A phenylalanine in a loop near the N-terminus marks this site on an RNA-binding protein from Mesorhizobium, with a valine beside it and an asparagine close by on a helix. The binder is a nanobody that reaches across both loop and helix. Every structure and binding effect described here is computed, and none has been measured.

The target sequence is: MPFSRYNGVFEPADLELLQRVFNQLCYERRLAQKDREQREDLATQIIREFNSGTTDEADLLQAFSRRHRRA

The starting nanobody is: QVQLVESGGGVVQPGRSLRLSCAASGFTVSSALMGWYRQAPGKQRELVARIYRRDGSTNYADSVKGRFTISRDNSKNTMYLQMNSLKPEDTAVYYCAANVKLEGEPYSAHWGQGTQVTVSS

Backbone model:
Amino acid sequence: MPFSRYNGVFEPADLELLQRVFNQLCYERRLAQKDREQREDLATQIIREFNSGTTDEADLLQAFSRRHRRA
Amino acid sequence: QVQLVESGGGVVQPGRSLRLSCAASGFTVSSALMGWYRQAPGKQRELVARIYRRDGSTNYADSVKGRFTISRDNSKNTMYLQMNSLKPEDTAVYYCAANVKLEGEPYSAHWGQGTQVTVSS
């Protein structure tokens, strides 16, 4: 998972939460493992939002699901 | 070049206070998730306090809540840890850390070299 490389800066519970959010958004956006650039961009955006203080799983999902769903 | 330099450690008696500083260069402290960690001999490094970039909200380990305060001063590009009511179990090397995004690079973790805090009679 893309978050495990940030060892020591994130707590284990943070990493688990970030991994769940990332996995759910990849599922919703149909991003497969071969979509490396798109997955890395998504991971970067999730980390940025978390680092800004959005640390609740539902809030993170909502912030990115609405953005993605808009045409 | 990202650099973090801790200062303010020392030897103090129980019940006294210390303020640690973490001077940052190569990024703006308000642009990163930052925190203080500590490692006592024979133990794993543990999170002490964290400060988030946008809203400046904070999180503390249970063992330091009410005694320690994390803060930052953007004009000095420095993060602080005010440590009050120090106990012998607070004895450790204290590290500052940041999760930083530089243009054209992925997020990366950066650590200072650490500063020793010793609380003893």
């Amino acid at each position: 998972m893309p978050f495990s490389r940030y060892n020591g800066v994130f707590e284990p519970a943070d990493l688990e939460l970030l991994q769940r959010v990332f996995n759910q958004l990849c599922y919703e956006r149909r991003l497969a493992q071969k979509d490396r650039e798109q997955r890395e961009d998504l991971a970067t955006q999730i980390i940025r939002e978390f680092n800004s203080g959005t640390t609740d799983e539902a809030d993170l999902l909502q912030a990115f699901s609405r953005r993605h769903r808009r045409a | 070049q990202v650099q973090l330099v801790e200062s303010g450690g020392g030897v103090v008696q129980p019940g006294r206070s210390l303020r640690l500083s973490c001077a940052a260069s190569g990024f703006t402290v308000s642009s990163a998730l930052m925190g203080w960690y500590r490692q006592a001999p024979g133990k794993q490094r543990e999170l002490v306090a964290r400060i988030y970039r946008r809203d400046g909200s904070t999180n503390y380990a249970d063992s330091v809540k009410g005694r320690f305060t994390i803060s930052r001063d953007n004009s000095k590009n420095t993060m602080y840890l005010q440590m009050n009511s120090l106990k012998p179990e607070d004895t450790a090397v204290y590290y500052c850390a940041a999760n930083v995004k530089l243009e054209g690079e992925p997020y990366s973790a950066h650590w200072g070299q650490g500063t020793q805090v010793t609380v003893s009679s």

Numbering runs sequentially along each chain and follows no antibody scheme. In the starting model, the binder's Leu33 in CDR1 and Asn99 in CDR3 both meet target Phe10 and Asn51. CDR2 lies along the helix end around target Ser52, the binder's Tyr107 rests farther back on that helix, and framework residues Tyr37 and Trp111 cover target Gly8 and Val9. Each mutant is made from the best design so far, the incumbent, and compared with it.

The predicted effect of Leu33Ser is much weaker binding. Leucine packs against target Phe10 and Asn51, and a small polar serine probably leaves the phenyl ring poorly covered. The mutant has no reliable pose in which to check this.

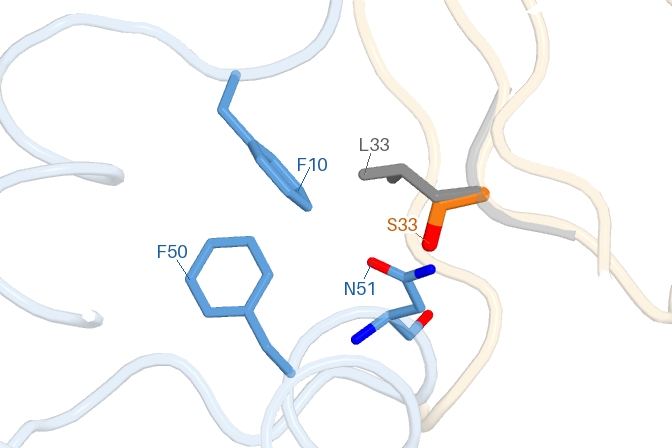
Leu33Ser laid onto the incumbent's pose, with the old side chain gray, the new one orange, and target Phe10, Phe50 and Asn51 blue. These views use one predicted model apiece and draw its polar contacts as dashes; the description keeps to bonds found in a majority of the models.

Carrying Asn99Asp and Ser108Gly in CDR3, the binder is predicted to bind far worse than the incumbent. Asn99 lies against target Val9 and Phe10 and hydrogen-bonds to Asn51, while the binder's Ser108 only grazes target Tyr6. A charge beside nonpolar side chains could be costly, and glycine could loosen the loop, but the mutant cannot be placed confidently and the two effects cannot be separated.

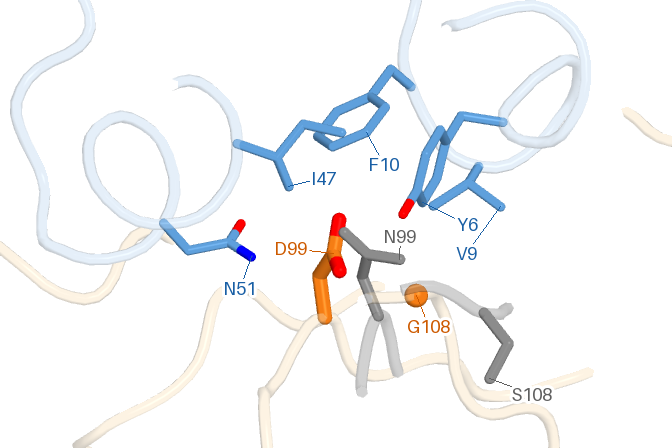
Asn99Asp and Ser108Gly, with target Tyr6, Val9, Phe10, Ile47 and Asn51.

Leu33Asp is evaluated next, and it badly hurts predicted binding. No dependable pose emerges. Aspartate branches much as leucine does, but it would bring a carboxylate against target Phe10, probably shedding water with little in return.

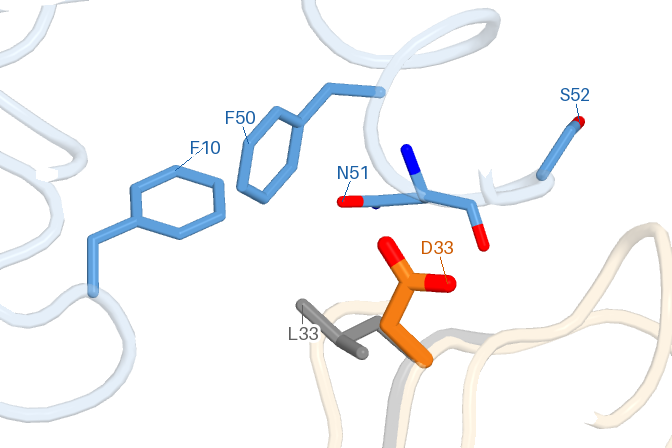
Leu33Asp laid onto the incumbent's pose, with target Phe10, Phe50, Asn51 and Ser52.

The expected effect of Leu33Gly with Ser108Glu is a large loss of binding. Glycine removes the side chain that meets target Phe10 and Asn51, and glutamate adds a charge near target Tyr6. The pose is uncertain, and although losing leucine fits the earlier results, either mutation could contribute.

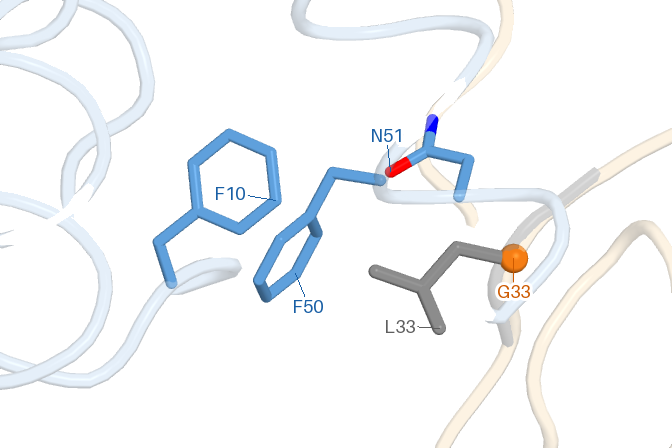
Leu33Gly laid onto the incumbent's pose, with target Phe10, Phe50 and Asn51.

With Lys101Gln and Tyr107Trp in CDR3, the nanobody is predicted to bind worse than the incumbent. Lys101 leans on target Thr44, and the binder's Tyr107 sits among target Tyr6, Thr44, Ile47 and Arg48. The larger indole may fit that surface poorly, but there is no trustworthy pose, and the lysine change may matter too.

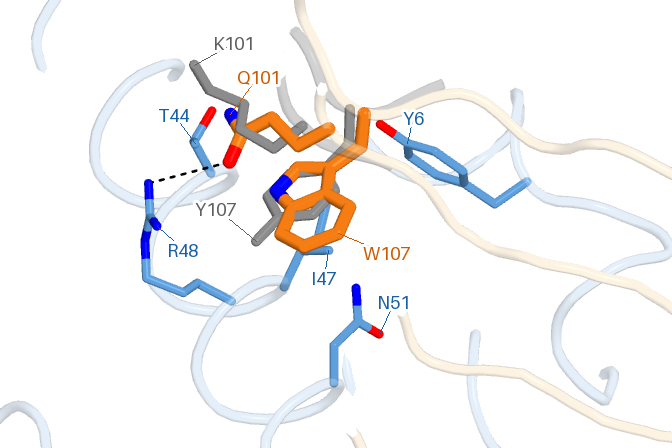
Tyr107Trp and Lys101Gln, with target Tyr6, Thr44, Ile47, Arg48 and Asn51.

Evaluated alone, Tyr107Ile sharply reduces computed binding. The mutant finds no convincing position on the target. Isoleucine is hydrophobic but short and branched, so I suspect it cannot span from target Tyr6 to the helix as a flat ring does.

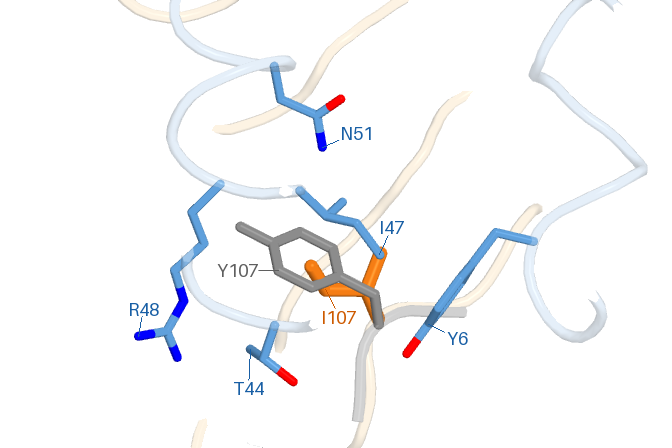
Tyr107Ile, with target Tyr6, Thr44, Ile47, Arg48 and Asn51.

The predicted effect of Arg54Lys in CDR2 with Asn99Val in CDR3 is much stronger binding. Lys54 stays against target Ser52 but lacks arginine's salt bridge to Glu49. Val99 gives up the hydrogen bond to target Asn51, keeps Val9 and Phe10, and now reaches Tyr6. Elsewhere, the binder's Arg53 loses its hydrogen bond to target Ser52, and its Ala109 eases away from target Val9. Better nonpolar packing at position 99 plausibly outweighs these losses, though neither mutation is tested alone. This double mutant becomes the incumbent.

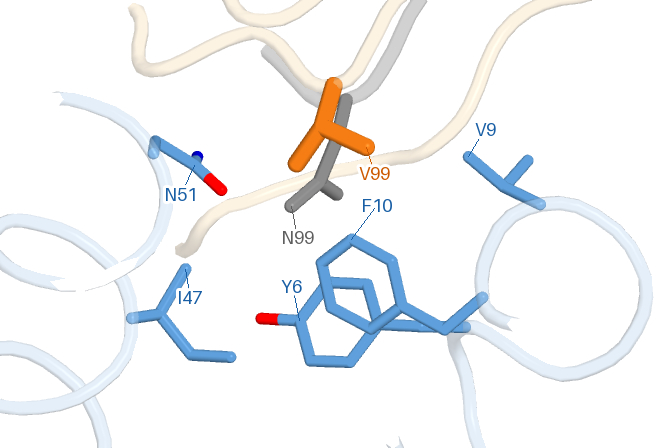
Asn99Val, with target Tyr6, Val9, Phe10, Ile47 and Asn51.

Carrying Val99Thr and Ala109Ser in CDR3, the binder is expected to bind far worse. Threonine has nearly valine's shape, yet it only brushes target Tyr6, Val9, Phe10 and Asn51. The binder's Ser109 settles against target Val9, and its Tyr107 gains a backbone hydrogen bond to target Tyr6, without making up the loss. A hydroxyl in a nonpolar patch is my suspect, though the serine cannot be cleared.

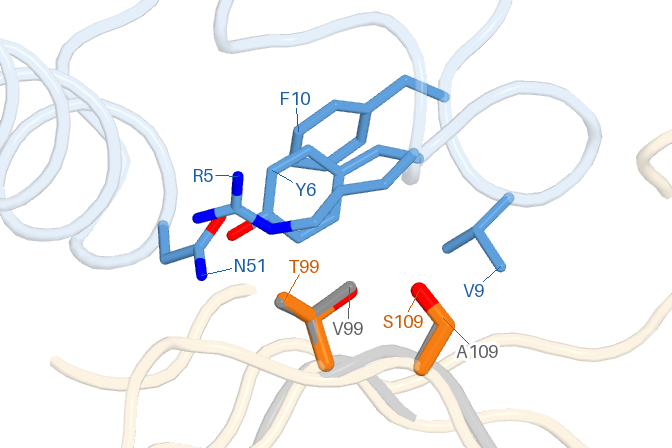
Val99Thr and Ala109Ser, with target Arg5, Tyr6, Val9, Phe10 and Asn51.

When Leu33Ile is evaluated, predicted binding falls steeply. Isoleucine still meets target Phe10 and Asn51 and adds Phe50, while the binder's Arg53 comes off target Ser52. These contacts hardly explain so large a drop; perhaps branching next to the backbone fits poorly here.

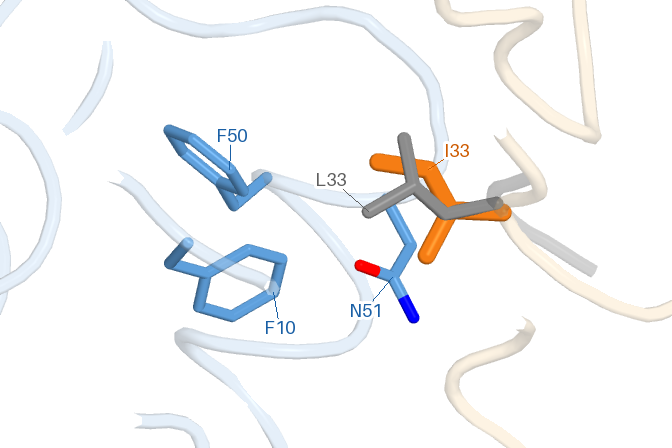
Leu33Ile, with target Phe10, Phe50 and Asn51.

The modelled effect of Tyr52Phe with Asp55Gly, both in CDR2, is stronger binding. Phe52 keeps the tyrosine's contacts with target Phe50, Asn51, Gly53 and Thr55 and adds Ser52. Binder position 55 makes no lasting contact before or after, and the binder's Arg50 loses its hydrogen bond to the backbone of target Val9. The ring may seat better without its hydroxyl, or glycine may relax the loop. Both mutations are carried forward.

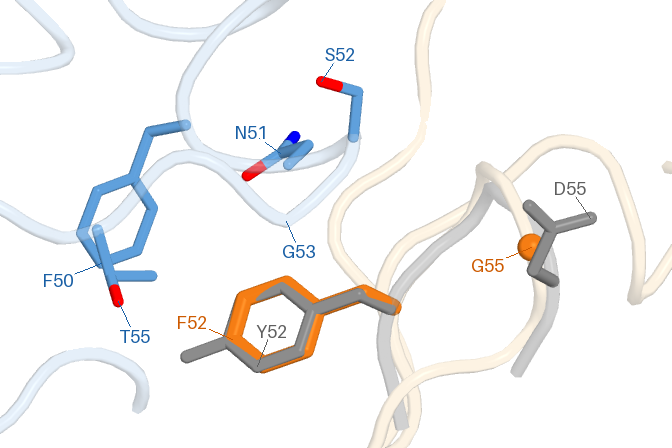
Tyr52Phe and Asp55Gly, with target Phe50, Asn51, Ser52, Gly53 and Thr55.

Carrying Leu33Phe, the nanobody is predicted to bind better than the incumbent. The ring retains target Phe10 and Asn51 and extends to Val9. A broad nonpolar face probably covers this loop more fully, and like leucine it is unbranched at the beta carbon. Phe33 joins the incumbent.

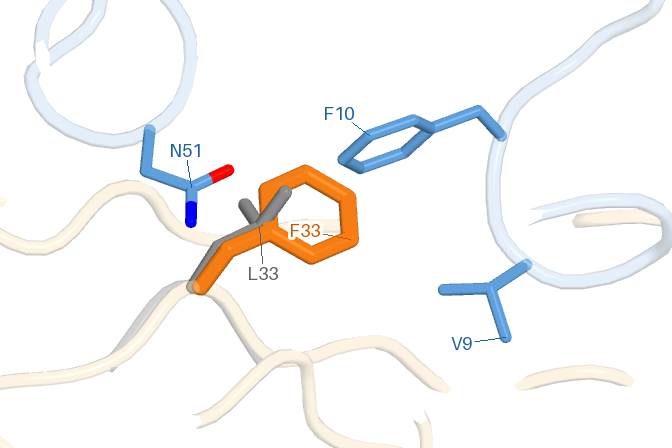
Leu33Phe, with target Val9, Phe10 and Asn51.

Phe33Lys is expected to make binding much weaker. Lysine lies along target Phe10, Phe50 and Asn51 but lets go of Val9. CDR3 adjusts too: Val99 loses target Tyr6, the binder's Tyr107 gains a backbone hydrogen bond to that residue, and its Ala109 meets target Val9. Lysine's methylenes can pack, but its charge is presumably costly in these surroundings.

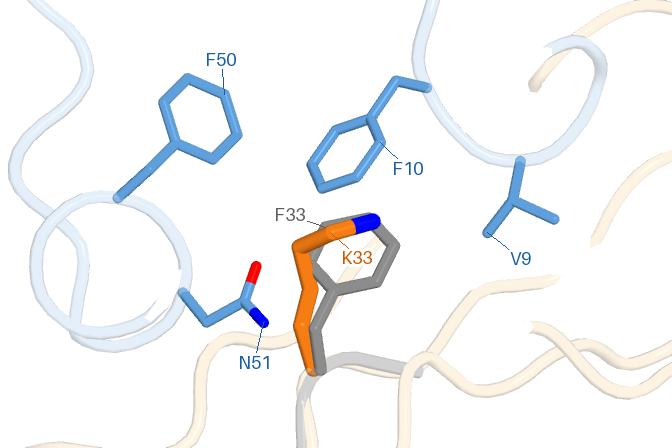
Phe33Lys, with target Val9, Phe10, Phe50 and Asn51.

On evaluation, Lys54Ser neither helps nor hurts predicted binding appreciably. Lysine rests on target Ser52, whereas serine holds no steady contact, so that interaction seems to contribute little. The incumbent keeps Lys54.

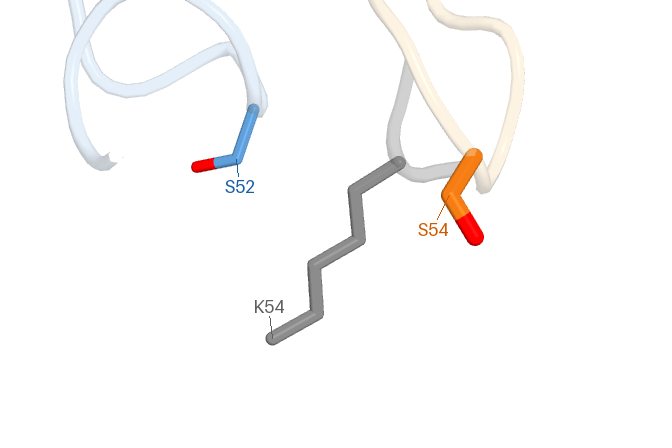
Lys54Ser, with target Ser52.

The expected effect of Phe52Glu is far weaker binding. The ring that covers target Phe50, Asn51, Gly53 and Thr55 is gone, and no reliable pose remains. A carboxylate probably suits this spot poorly, since the C-terminal end of a helix presents backbone carbonyls.

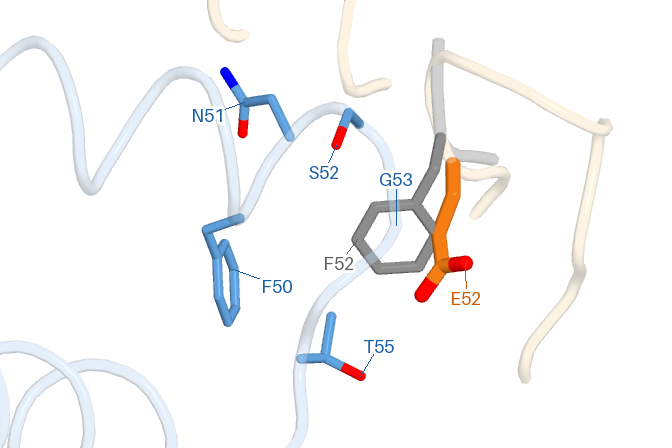
Phe52Glu, with target Phe50, Asn51, Ser52, Gly53 and Thr55.

With Phe52Met and Lys54Gln, the binder is predicted to bind about as well as the incumbent. Methionine keeps target Asn51 and Gly53 but loses Phe50 and Thr55, and glutamine leaves target Ser52. The binder's Arg53 gains a hydrogen bond to the backbone of target Arg48, which may compensate. A flexible nonpolar side chain thus seems tolerable at position 52, at least in this pairing. The incumbent stays.

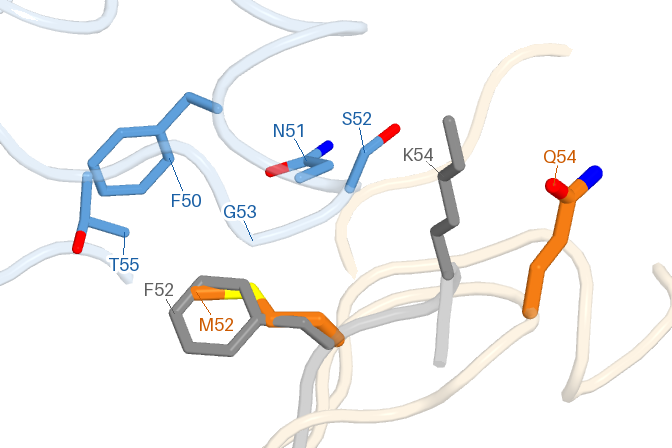
Phe52Met and Lys54Gln, with target Phe50, Asn51, Ser52, Gly53 and Thr55.

Phe52Tyr and Val99Arg are evaluated together, and they severely hurt computed binding. The mutant cannot be placed with confidence. Earlier designs accommodate Tyr52, so I suspect mainly the arginine, which is long and charged where valine fits against target Tyr6, Val9 and Phe10, but the pair does not isolate it.

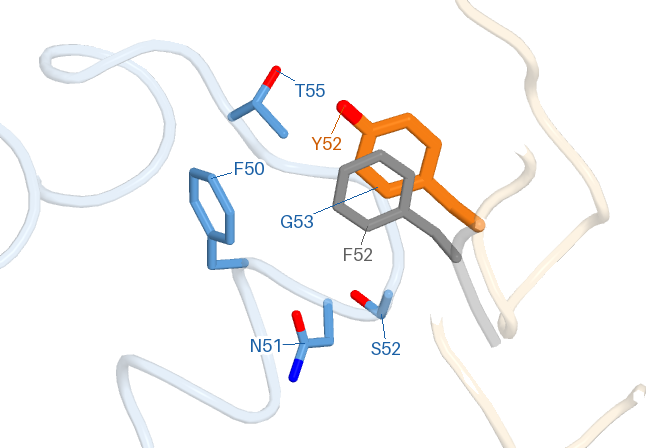
Phe52Tyr, with target Phe50, Asn51, Ser52, Gly53 and Thr55.

The predicted result of Phe52Ile with Tyr107Asp is much weaker binding. In the incumbent, Phe52 covers the helix end, while Tyr107 packs against target Tyr6, Thr44, Ile47 and Arg48 and makes a backbone hydrogen bond to Arg5. Removing both rings probably strips packing from both patches, though no dependable pose shows this and the blame cannot be divided.

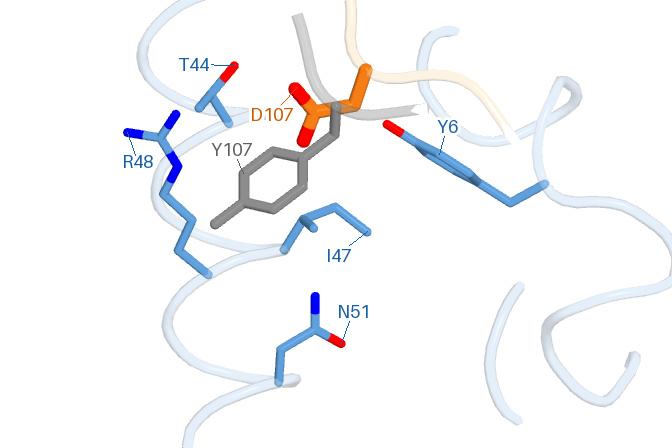
Tyr107Asp, with target Tyr6, Thr44, Ile47, Arg48 and Asn51.

Carrying Phe33Thr, the nanobody is predicted to bind far worse than the incumbent. Threonine rests on target Asn51 and hydrogen-bonds to both its side chain and its backbone, but no longer reaches Val9 or Phe10. The new polar bonds apparently cannot replace that nonpolar cover.

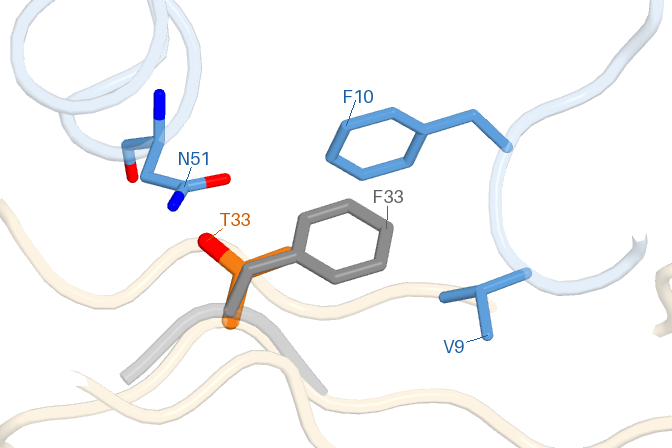
Phe33Thr, with target Val9, Phe10 and Asn51.

The best design overall is therefore the one made by Leu33Phe, which also carries Tyr52Phe, Arg54Lys, Asp55Gly and Asn99Val. Its interface is modelled with confidence, and it is predicted to bind far better than the starting nanobody.

Its sequence is: QVQLVESGGGVVQPGRSLRLSCAASGFTVSSAFMGWYRQAPGKQRELVARIFRKGGSTNYADSVKGRFTISRDNSKNTMYLQMNSLKPEDTAVYYCAAVVKLEGEPYSAHWGQGTQVTVSS

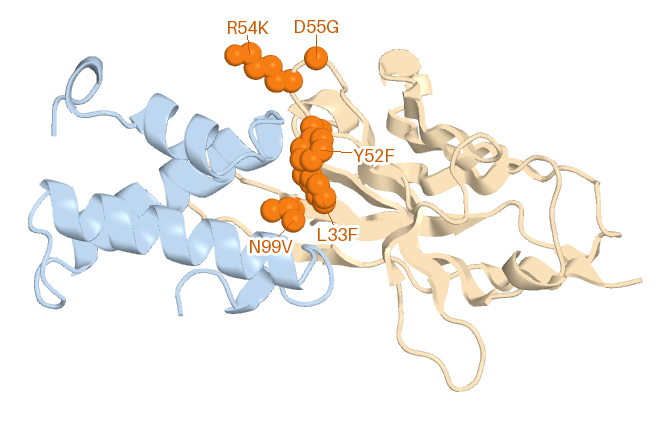
The whole final complex, with the target pale blue, the binder pale orange, and side chains that differ from the start as orange spheres.

Against this target, the predictions favor nonpolar cover over Tyr6, Val9 and Phe10. Binder position 33 does best with phenylalanine, then leucine, while the small, polar, charged and beta-branched replacements all fare badly. Position 99 appears to want a compact hydrophobe such as valine, although it only ever changes alongside another residue. At position 52 the predictions favor phenylalanine over the helix end, with methionine a possible substitute, and at 107 they favor tyrosine spanning target Tyr6 and the helix. Position 54 looks permissive.

Around these positions, the final model keeps contacts that no mutation tests: binder Tyr37 and Trp111 on target Val9, binder Leu47 on target Glu11, a salt bridge from binder Arg50 to target Asp14, and a backbone hydrogen bond between binder Arg53 and target Asn51. The predictions argue against putting charge at binder positions 33, 52, 99 or 107, and against giving up well-fitted nonpolar packing for extra hydrogen bonds.